Designing a helical minibinder against a Microbacteriaceae transposase

Arginine is the signature residue of this site on a transposase from Microbacteriaceae. It recurs along the target's helices, its long, positively charged side chains interspersed with alanines, valines and leucines.

Target sequence: MRTDERTGEVLDDLGGPDLVDPERVTAWCEYVARRVAPDEPPAPGLIKTPDSIIYDLEMLGHLAAQNVRIVREADRTRRTAKRTLARARALALREAKGRDVESRKAETELATLNATETVDNAEVAYQYARDLAALVRDRTSAVQTQSKQVELTYQLSGAARA

Starting binder, 88 residues: MSKSKKEEKLEFAKRRAKALRGEDEVAQKFYLHQMGLISEVERLALAFLLAGREDVADRLADLIEVILFDPKLTQEEAEKLVEEIASR

Predicted complex (target, then binder):
């Protein structure tokens, strides 16, 4: 699935059922995270303006919609990874040649390491996607508070000129 | 998106900009309330998603974009749509 860099929209261009790509889900999450909490602090002395608040709130609203879609896809990816692992384990157990139960379990675990790693990565991506919803809401609240302070600044400036 | 739809979105963006510059206090309060509603709709959409109702969650996610970019949507209409989608 491809993300539109300008809007952050997730483009569903991946085909086929059973495609499992937790790394792509993680990449979507990181796209959202960088927009919500940039790595660099704001420039010292930067004054919020109505235009900068508009950009922030519109971007955050779009990220909120994208985050719901990312959680949906992370959940689908997680469930598909679990089914794939279960299938791989059943096949590996049937092909195991160890003489006792513990030897066959060890063979099965070794044969399914990649599928297990995919499940682990899908679980991490799923938790990340869910945690981003709180970040988006927290940032939105902060920008709404900044908007109120900008409003008070204009009201005080207007009163001073009257 | 048609030309008329693009023109409506541009006029909505201009109205938002004027409101946040303090040129229309009533519109400013309305716009900021809509952004608060978006946050609540996201929470609701995630709750439905986690309860296994992907259909409701998807429609609520679509509604977020409608609230954000549709210049014809009033506060009362947006709240009614949330209730209608959530009650399915």
């Amino acid at each position: 699935m491809r993300t539109d860099e300008r809007t952050g929209e997730v483009l569903d261009d991946l085909g086929g059922p059973d495609l499992v790509d937790p790394e792509r889900v993680t990449a979507w999450c990181e796209y959202v995270a960088r927009r919500v909490a940039p790595d660099e602090p704001p420039a010292p002395g930067l004054i919020k303006t109505p235009d900068s608040i508009i950009y922030d709130l519109e971007m955050l609203g779009h990220l909120a919609a994208q985050n719901v879609r990312i959680v949906r896809e992370a959940d689908r990816t997680r469930r598909t990874a679990k089914r794939t692992l279960a299938r791989a384990r059943a096949l590996a157990l049937r092909e195991a040649k160890g003489r006792d139960v513990e030897s066959r379990k060890a063979e099965t675990e070794l044969a399914t390491l990649n599928a297990t790693e995919t499940v682990d990565n899908a679980e991490v991506a799923y938790q990340y996607a869910r945690d981003l919803a709180a970040l988006v809401r927290d940032r939105t609240s902060a920008v709404q508070t900044q908007s109120k302070q900008v409003e008070l600044t204009y009201q005080l400036s207007g009163a001073a000129r009257a | 998106m048609s030309k008329s739809k693009k023109e409506e979105k541009l006029e909505f963006a201009k109205r938002r900009a004027k409101a946040l510059r303090g040129e229309d206090e009533v519109a400013q309060k309305f716009y900021l309330h809509q952004m608060g509603l978006i946050s609540e709709v996201e929470r609701l959409a995630l709750a439905f998603l986690l309860a296994g109702r992907e259909d409701v969650a998807d429609r609520l996610a679509d509604l977020i974009e409608v609230i954000l970019f549709d210049p014809k949507l009033t506060q009362e209409e947006a709240e009614k749509l949330v209730e209608e989608i959530a009650s399915r």

All structures here are computed, and every effect on binding is a judgment drawn from a predicted interface rather than a measurement. Each design makes changes to the parent, meaning the best binder so far.

Design 1. E65R reverses a charge on the binder's helix 3. The starting binder has no reliable pose, so E65 has no partners to name. The result is expected to be a weaker binder, and the parent stays. Its placement is just as uncertain, though extra positive charge may suit an arginine-rich site poorly.

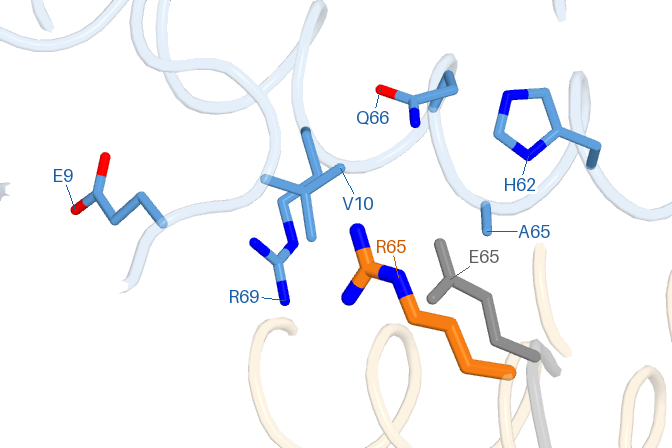
The binder's E65R near target H62, A65 and R69, with the old side chain gray, the new one orange and target residues blue. Only one of the repeated predictions is pictured each time, with dashes for its possible hydrogen bonds; a bond that most other predictions lack is treated as absent in the text.

Design 2. E42L/L46I/E54D alters two positions on helix 2 and one on helix 3, none with dependable contacts. Together the changes are computed to be about neutral, and they are not kept. The binder still finds no definite position, so little can be learned about any one of them.

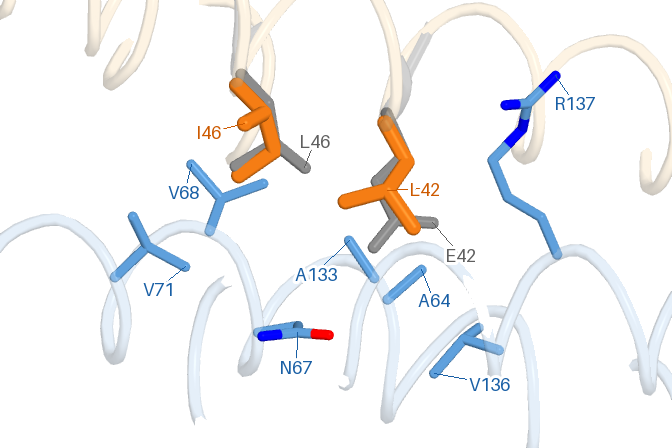
The binder's E42L/L46I, with target A64, N67, V68, V71 and R137.

Design 3. E42N replaces the same unplaced glutamate with a shorter, neutral amide. This is expected to be a stronger binder and becomes the parent. A pose now emerges, with N42 resting on target A64 and hydrogen bonding to that residue's backbone and to target R137. An amide can both donate and accept hydrogen bonds, which probably suits this spot better than glutamate or leucine does.

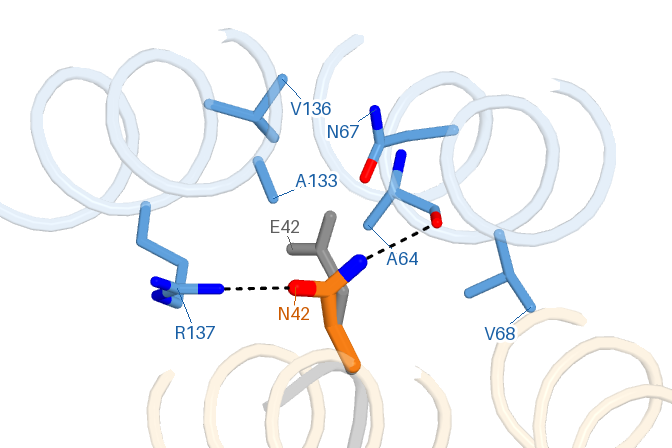
The binder's E42N, with target A64, N67 and R137.

Design 4. D62Y puts an aromatic ring on helix 3, where the aspartate forms a salt bridge with target R69. The change is computed to be strongly unfavorable and is dropped. The model can no longer place the binder reliably, suggesting that the charge pair is an anchor, or that tyrosine is too bulky here.

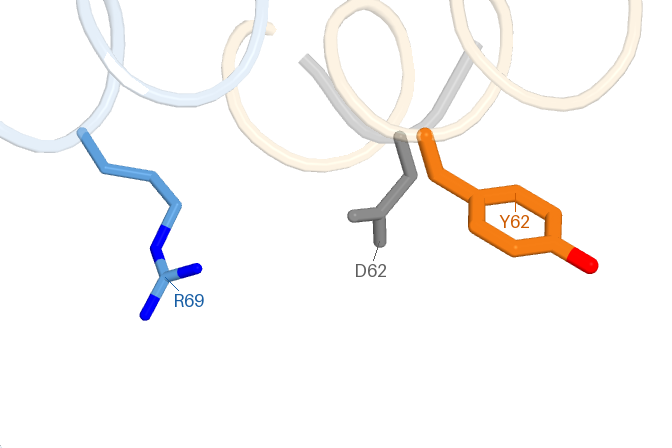
The binder's D62Y beside target R69.

Design 5. E65S shortens and neutralizes a helix 3 glutamate that now lies against target A65. A much weaker binder is expected, so the parent stands. Again the pose becomes uncertain. With both serine and arginine doing worse, the position seems to need glutamate's reach and negative charge.

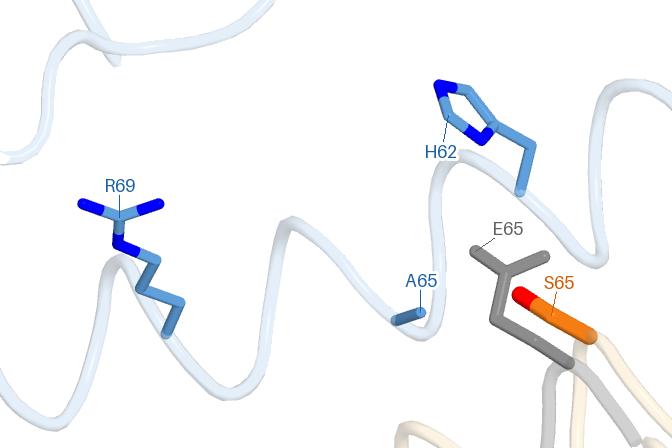
The binder's E65S, with target H62, A65 and R69.

Design 6. L50G removes a helix 2 side chain that only grazes target Y126 and R130. The design is expected to be a much stronger binder and takes over as parent. G50 itself just brushes R130, but the backbone of binder L46 gains a hydrogen bond to that arginine. Glycine usually costs helix stability, yet here it plausibly clears the way for R130 to reach the main chain.

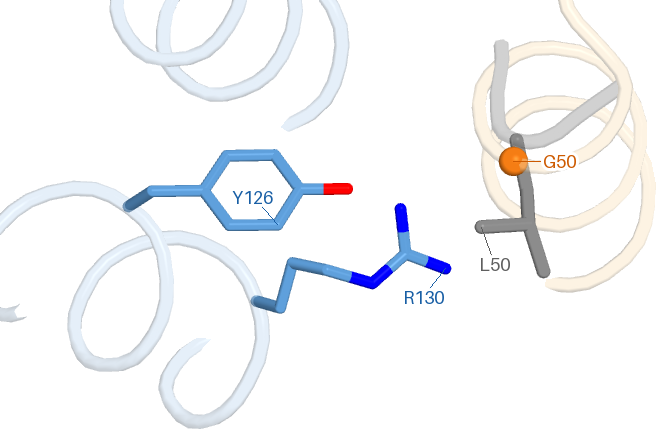
The binder's L50G, with target Y126 and R130.

Design 7. F69Y adds a hydroxyl to a helix 3 ring that sits against target E58. This is computed to be favorable and is carried forward. Y69 makes only a glancing contact with target H62, so the contacts do not explain the gain.

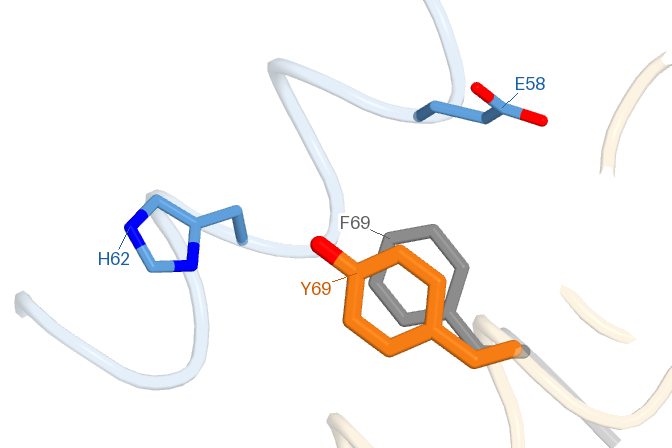
The binder's F69Y, with target E58 and H62.

Design 8. R16I/E25Y/R43Q spans helices 1 and 2. Binder R16 lies against target I54, Y55 and E58, E25 has no lasting partner, and R43 presses on target R137 despite their like charges. The set is computed to be strongly unfavorable and is discarded. Y25 reaches target Y154 and Q43 hydrogen bonds to R137, but I16 loses its hold on the target, while binder S39 and N42 lose their contacts with R137. Those losses may outweigh the gains, though no single change can be blamed.

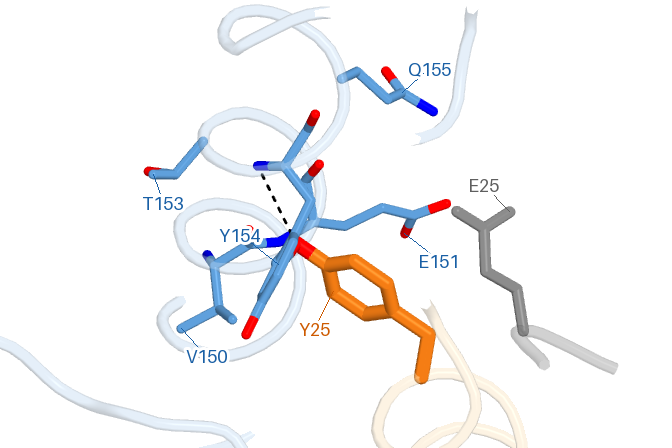
The binder's E25Y, with target V150, E151 and Y154.

Design 9. K6L/G36S/R59K makes a change in each helix. Binder G36 skims target Q144, while K6 and R59 make no consistent contact. The combination is expected to be a stronger binder, and all three changes enter the parent. S36 hydrogen bonds to Q144, whereas L6 and K59 remain unengaged. The serine hydroxyl is the likeliest contributor, but it is not tested alone.

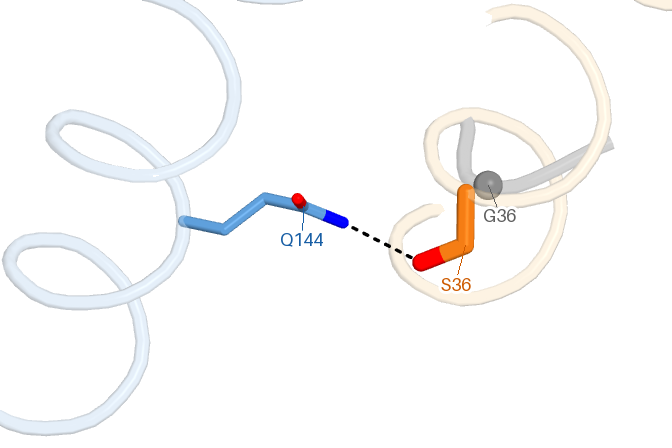
The binder's G36S beside target Q144.

Design 10. Q28H places an imidazole on helix 2, where glutamine lightly touches target I54. The change is computed to be unfavorable and is left behind. H28 leans on target E151 and hydrogen bonds to it, and the binder shifts, bringing its R16 and L20 against target I54 and its R21 against Y154. The new contacts may come at the cost of a poorer overall fit.

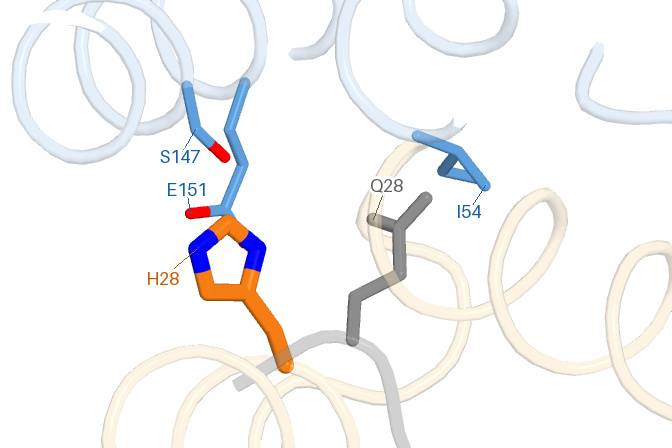
The binder's Q28H, with target I54, S147 and E151.

Design 11. L46Q makes a helix 2 position polar. The leucine nestles against target V68 and V71, and its backbone bonds to R130. This is expected to be a much weaker binder, and the parent is retained. Q46 trades those contacts for target A133, and binder N42 loses a hydrogen bond to target N67. Binder Y31 gains contact with target L57, and E65 bonds to H62, but these apparently cannot replace a nonpolar side chain covering the valines.

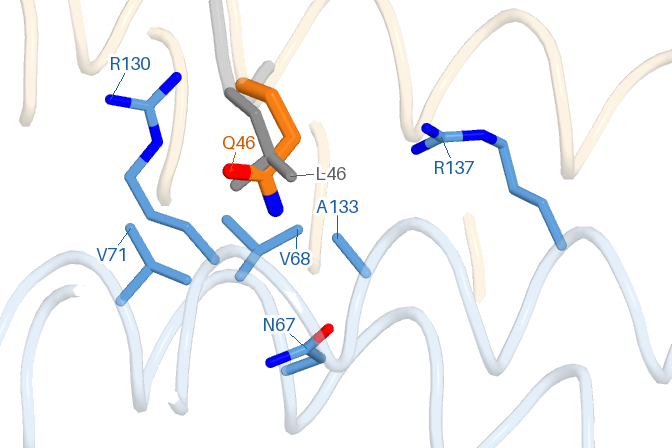
The binder's L46Q, with target V68, V71, R130 and A133.

Design 12. E54D shortens by one carbon a helix 3 glutamate that lies along target R72 and forms salt bridges with R76 and R79. Made alone on this parent, it is computed to be strongly unfavorable and is not adopted. D54 still touches R72, but the salt bridges disappear and the pose moves. Aspartate evidently has the charge without the reach, a cost that design 2, lacking a settled pose, could not reveal.

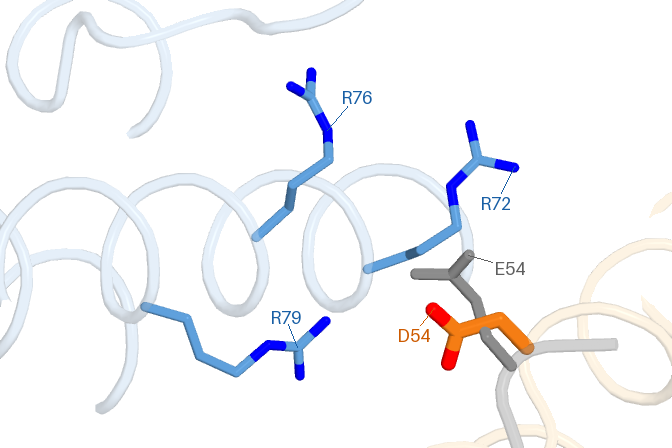
The binder's E54D, with target R72, R76 and R79.

Design 13. L49F enlarges a helix 2 side chain that fits against target V71 and R72. A far weaker binder is expected, and the leucine stays. No trustworthy pose remains, perhaps because a rigid ring cannot fit the space.

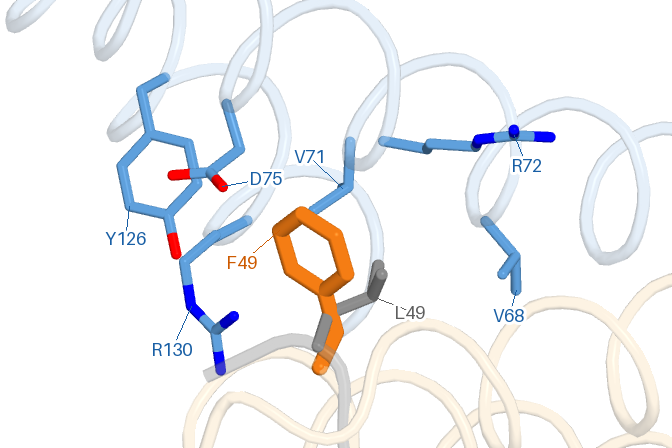
The binder's L49F, with target V68, V71 and R72.

Design 14. L49K substitutes a flexible, positive side chain for that same leucine against target V71 and R72. This too is computed to be strongly unfavorable and is set aside. The binder's placement is again unresolved. Lysine would presumably bring charge onto a nonpolar patch, right beside an arginine.

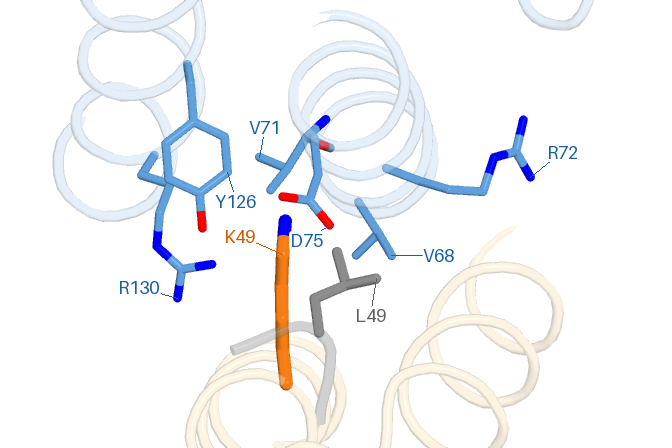
The binder's L49K laid onto the parent's pose, with target V71, R72 and D75.

Design 15. E8L/R21L/L49V replaces two helix 1 residues that have no regular target partners and shrinks the leucine that meets target V71 and R72. The design is expected to be a weaker binder, leaving the parent in place. In a shifted pose, L8 stays unengaged, L21 meets target Y154, and V49 touches V71 and D75 but not R72. Valine may be too short, although the other changes blur the comparison.

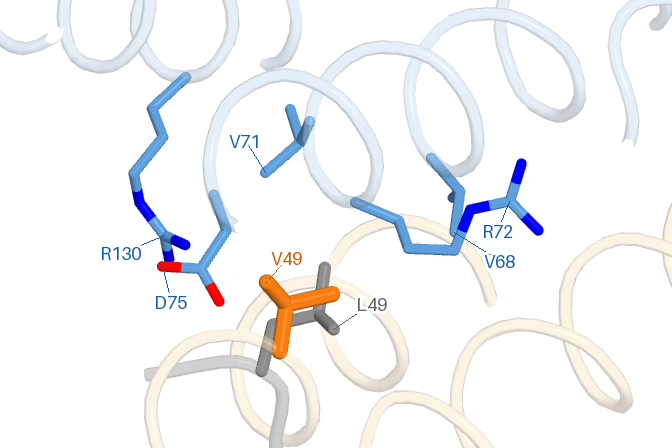
The binder's L49V, with target V71, R72 and D75.

Design 16. L49V/I64H/L68I combines that valine with two helix 3 changes. In the parent, L49 contacts target V71 and R72, I64 contacts A65, and L68 spans E58, G61 and H62. The trio is computed to be strongly unfavorable and is not kept. V49 retains only V71 and I68 only E58, while H64 stays on A65 and hydrogen bonds to H62. The binder shifts, its Q28 reaching target I54 and its L46 reaching A133, but it loses the M35 contact with T140 and the hydrogen bonds from S36 to Q144 and N42 to A64. Poorer packing probably unsettles the interface, with no one change isolated as the cause.

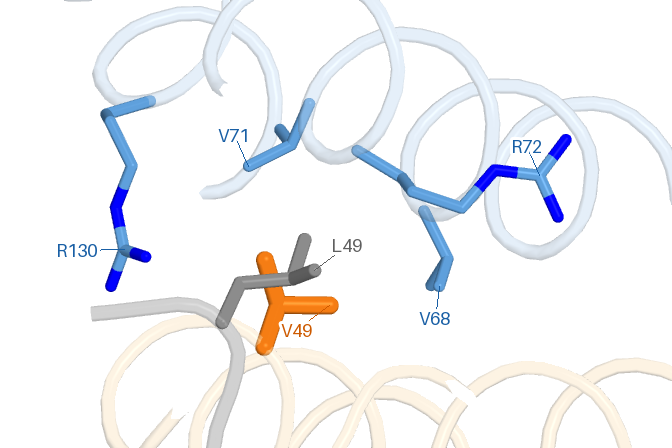
The binder's L49V, with target V68, V71 and R72.

Design 17. A61D introduces an acid on helix 3, where alanine tucks against target V68 and R69. It is expected to be a much weaker binder and does not replace the parent. The model finds no convincing pose. Despite the nearby arginine, the spot is probably too tight and nonpolar for a carboxylate.

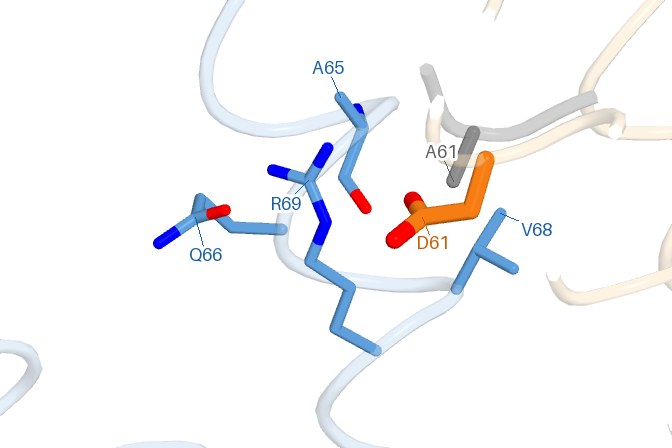
The binder's A61D laid onto the parent's pose, with target A65, V68 and R69.

The best overall is design 9, carrying K6L/G36S/E42N/L50G/R59K/F69Y. It has a confidently predicted interface and is expected to be a much stronger binder than the start.

Final sequence: MSKSKLEEKLEFAKRRAKALRGEDEVAQKFYLHQMSLISEVNRLALAFLGAGREDVADKLADLIEVILYDPKLTQEEAEKLVEEIASR

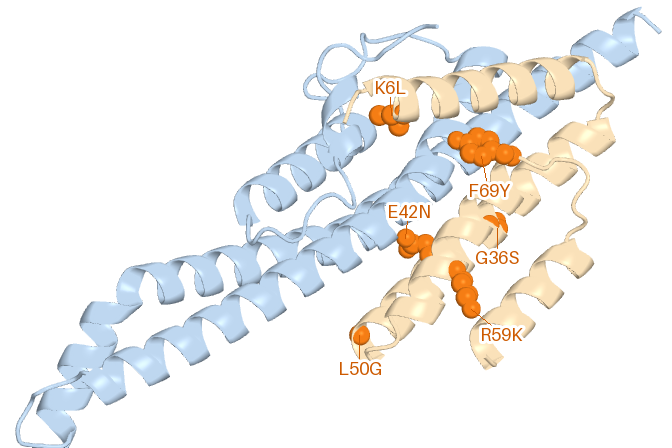
The final complex, with the target pale blue, the binder pale orange and side chains that differ from the start as orange spheres.

The predictions favor a closely fitted nonpolar core: binder L46 and L49, with small A45 and A61, covering target V68 and V71. Binder Y31, M35, I64 and L68 extend the packing. Acids on helix 3 meet the target's arginines, with E54 reaching R76 and R79, D58 pairing with R72, and D62 and E65 with R69. On helix 2, the predictions favor an amide at 42 for target A64, N67 and R137, glycine at 50 to leave room for R130, and possibly serine at 36 for Q144. Tyrosine is preferred to phenylalanine at 69, for unclear reasons. They argue against shortening or removing the acids at 54, 62 and 65, putting polar or charged groups at 46, 49 or 61, adding bulk at 49, and gaining peripheral contacts at the price of a shifted pose.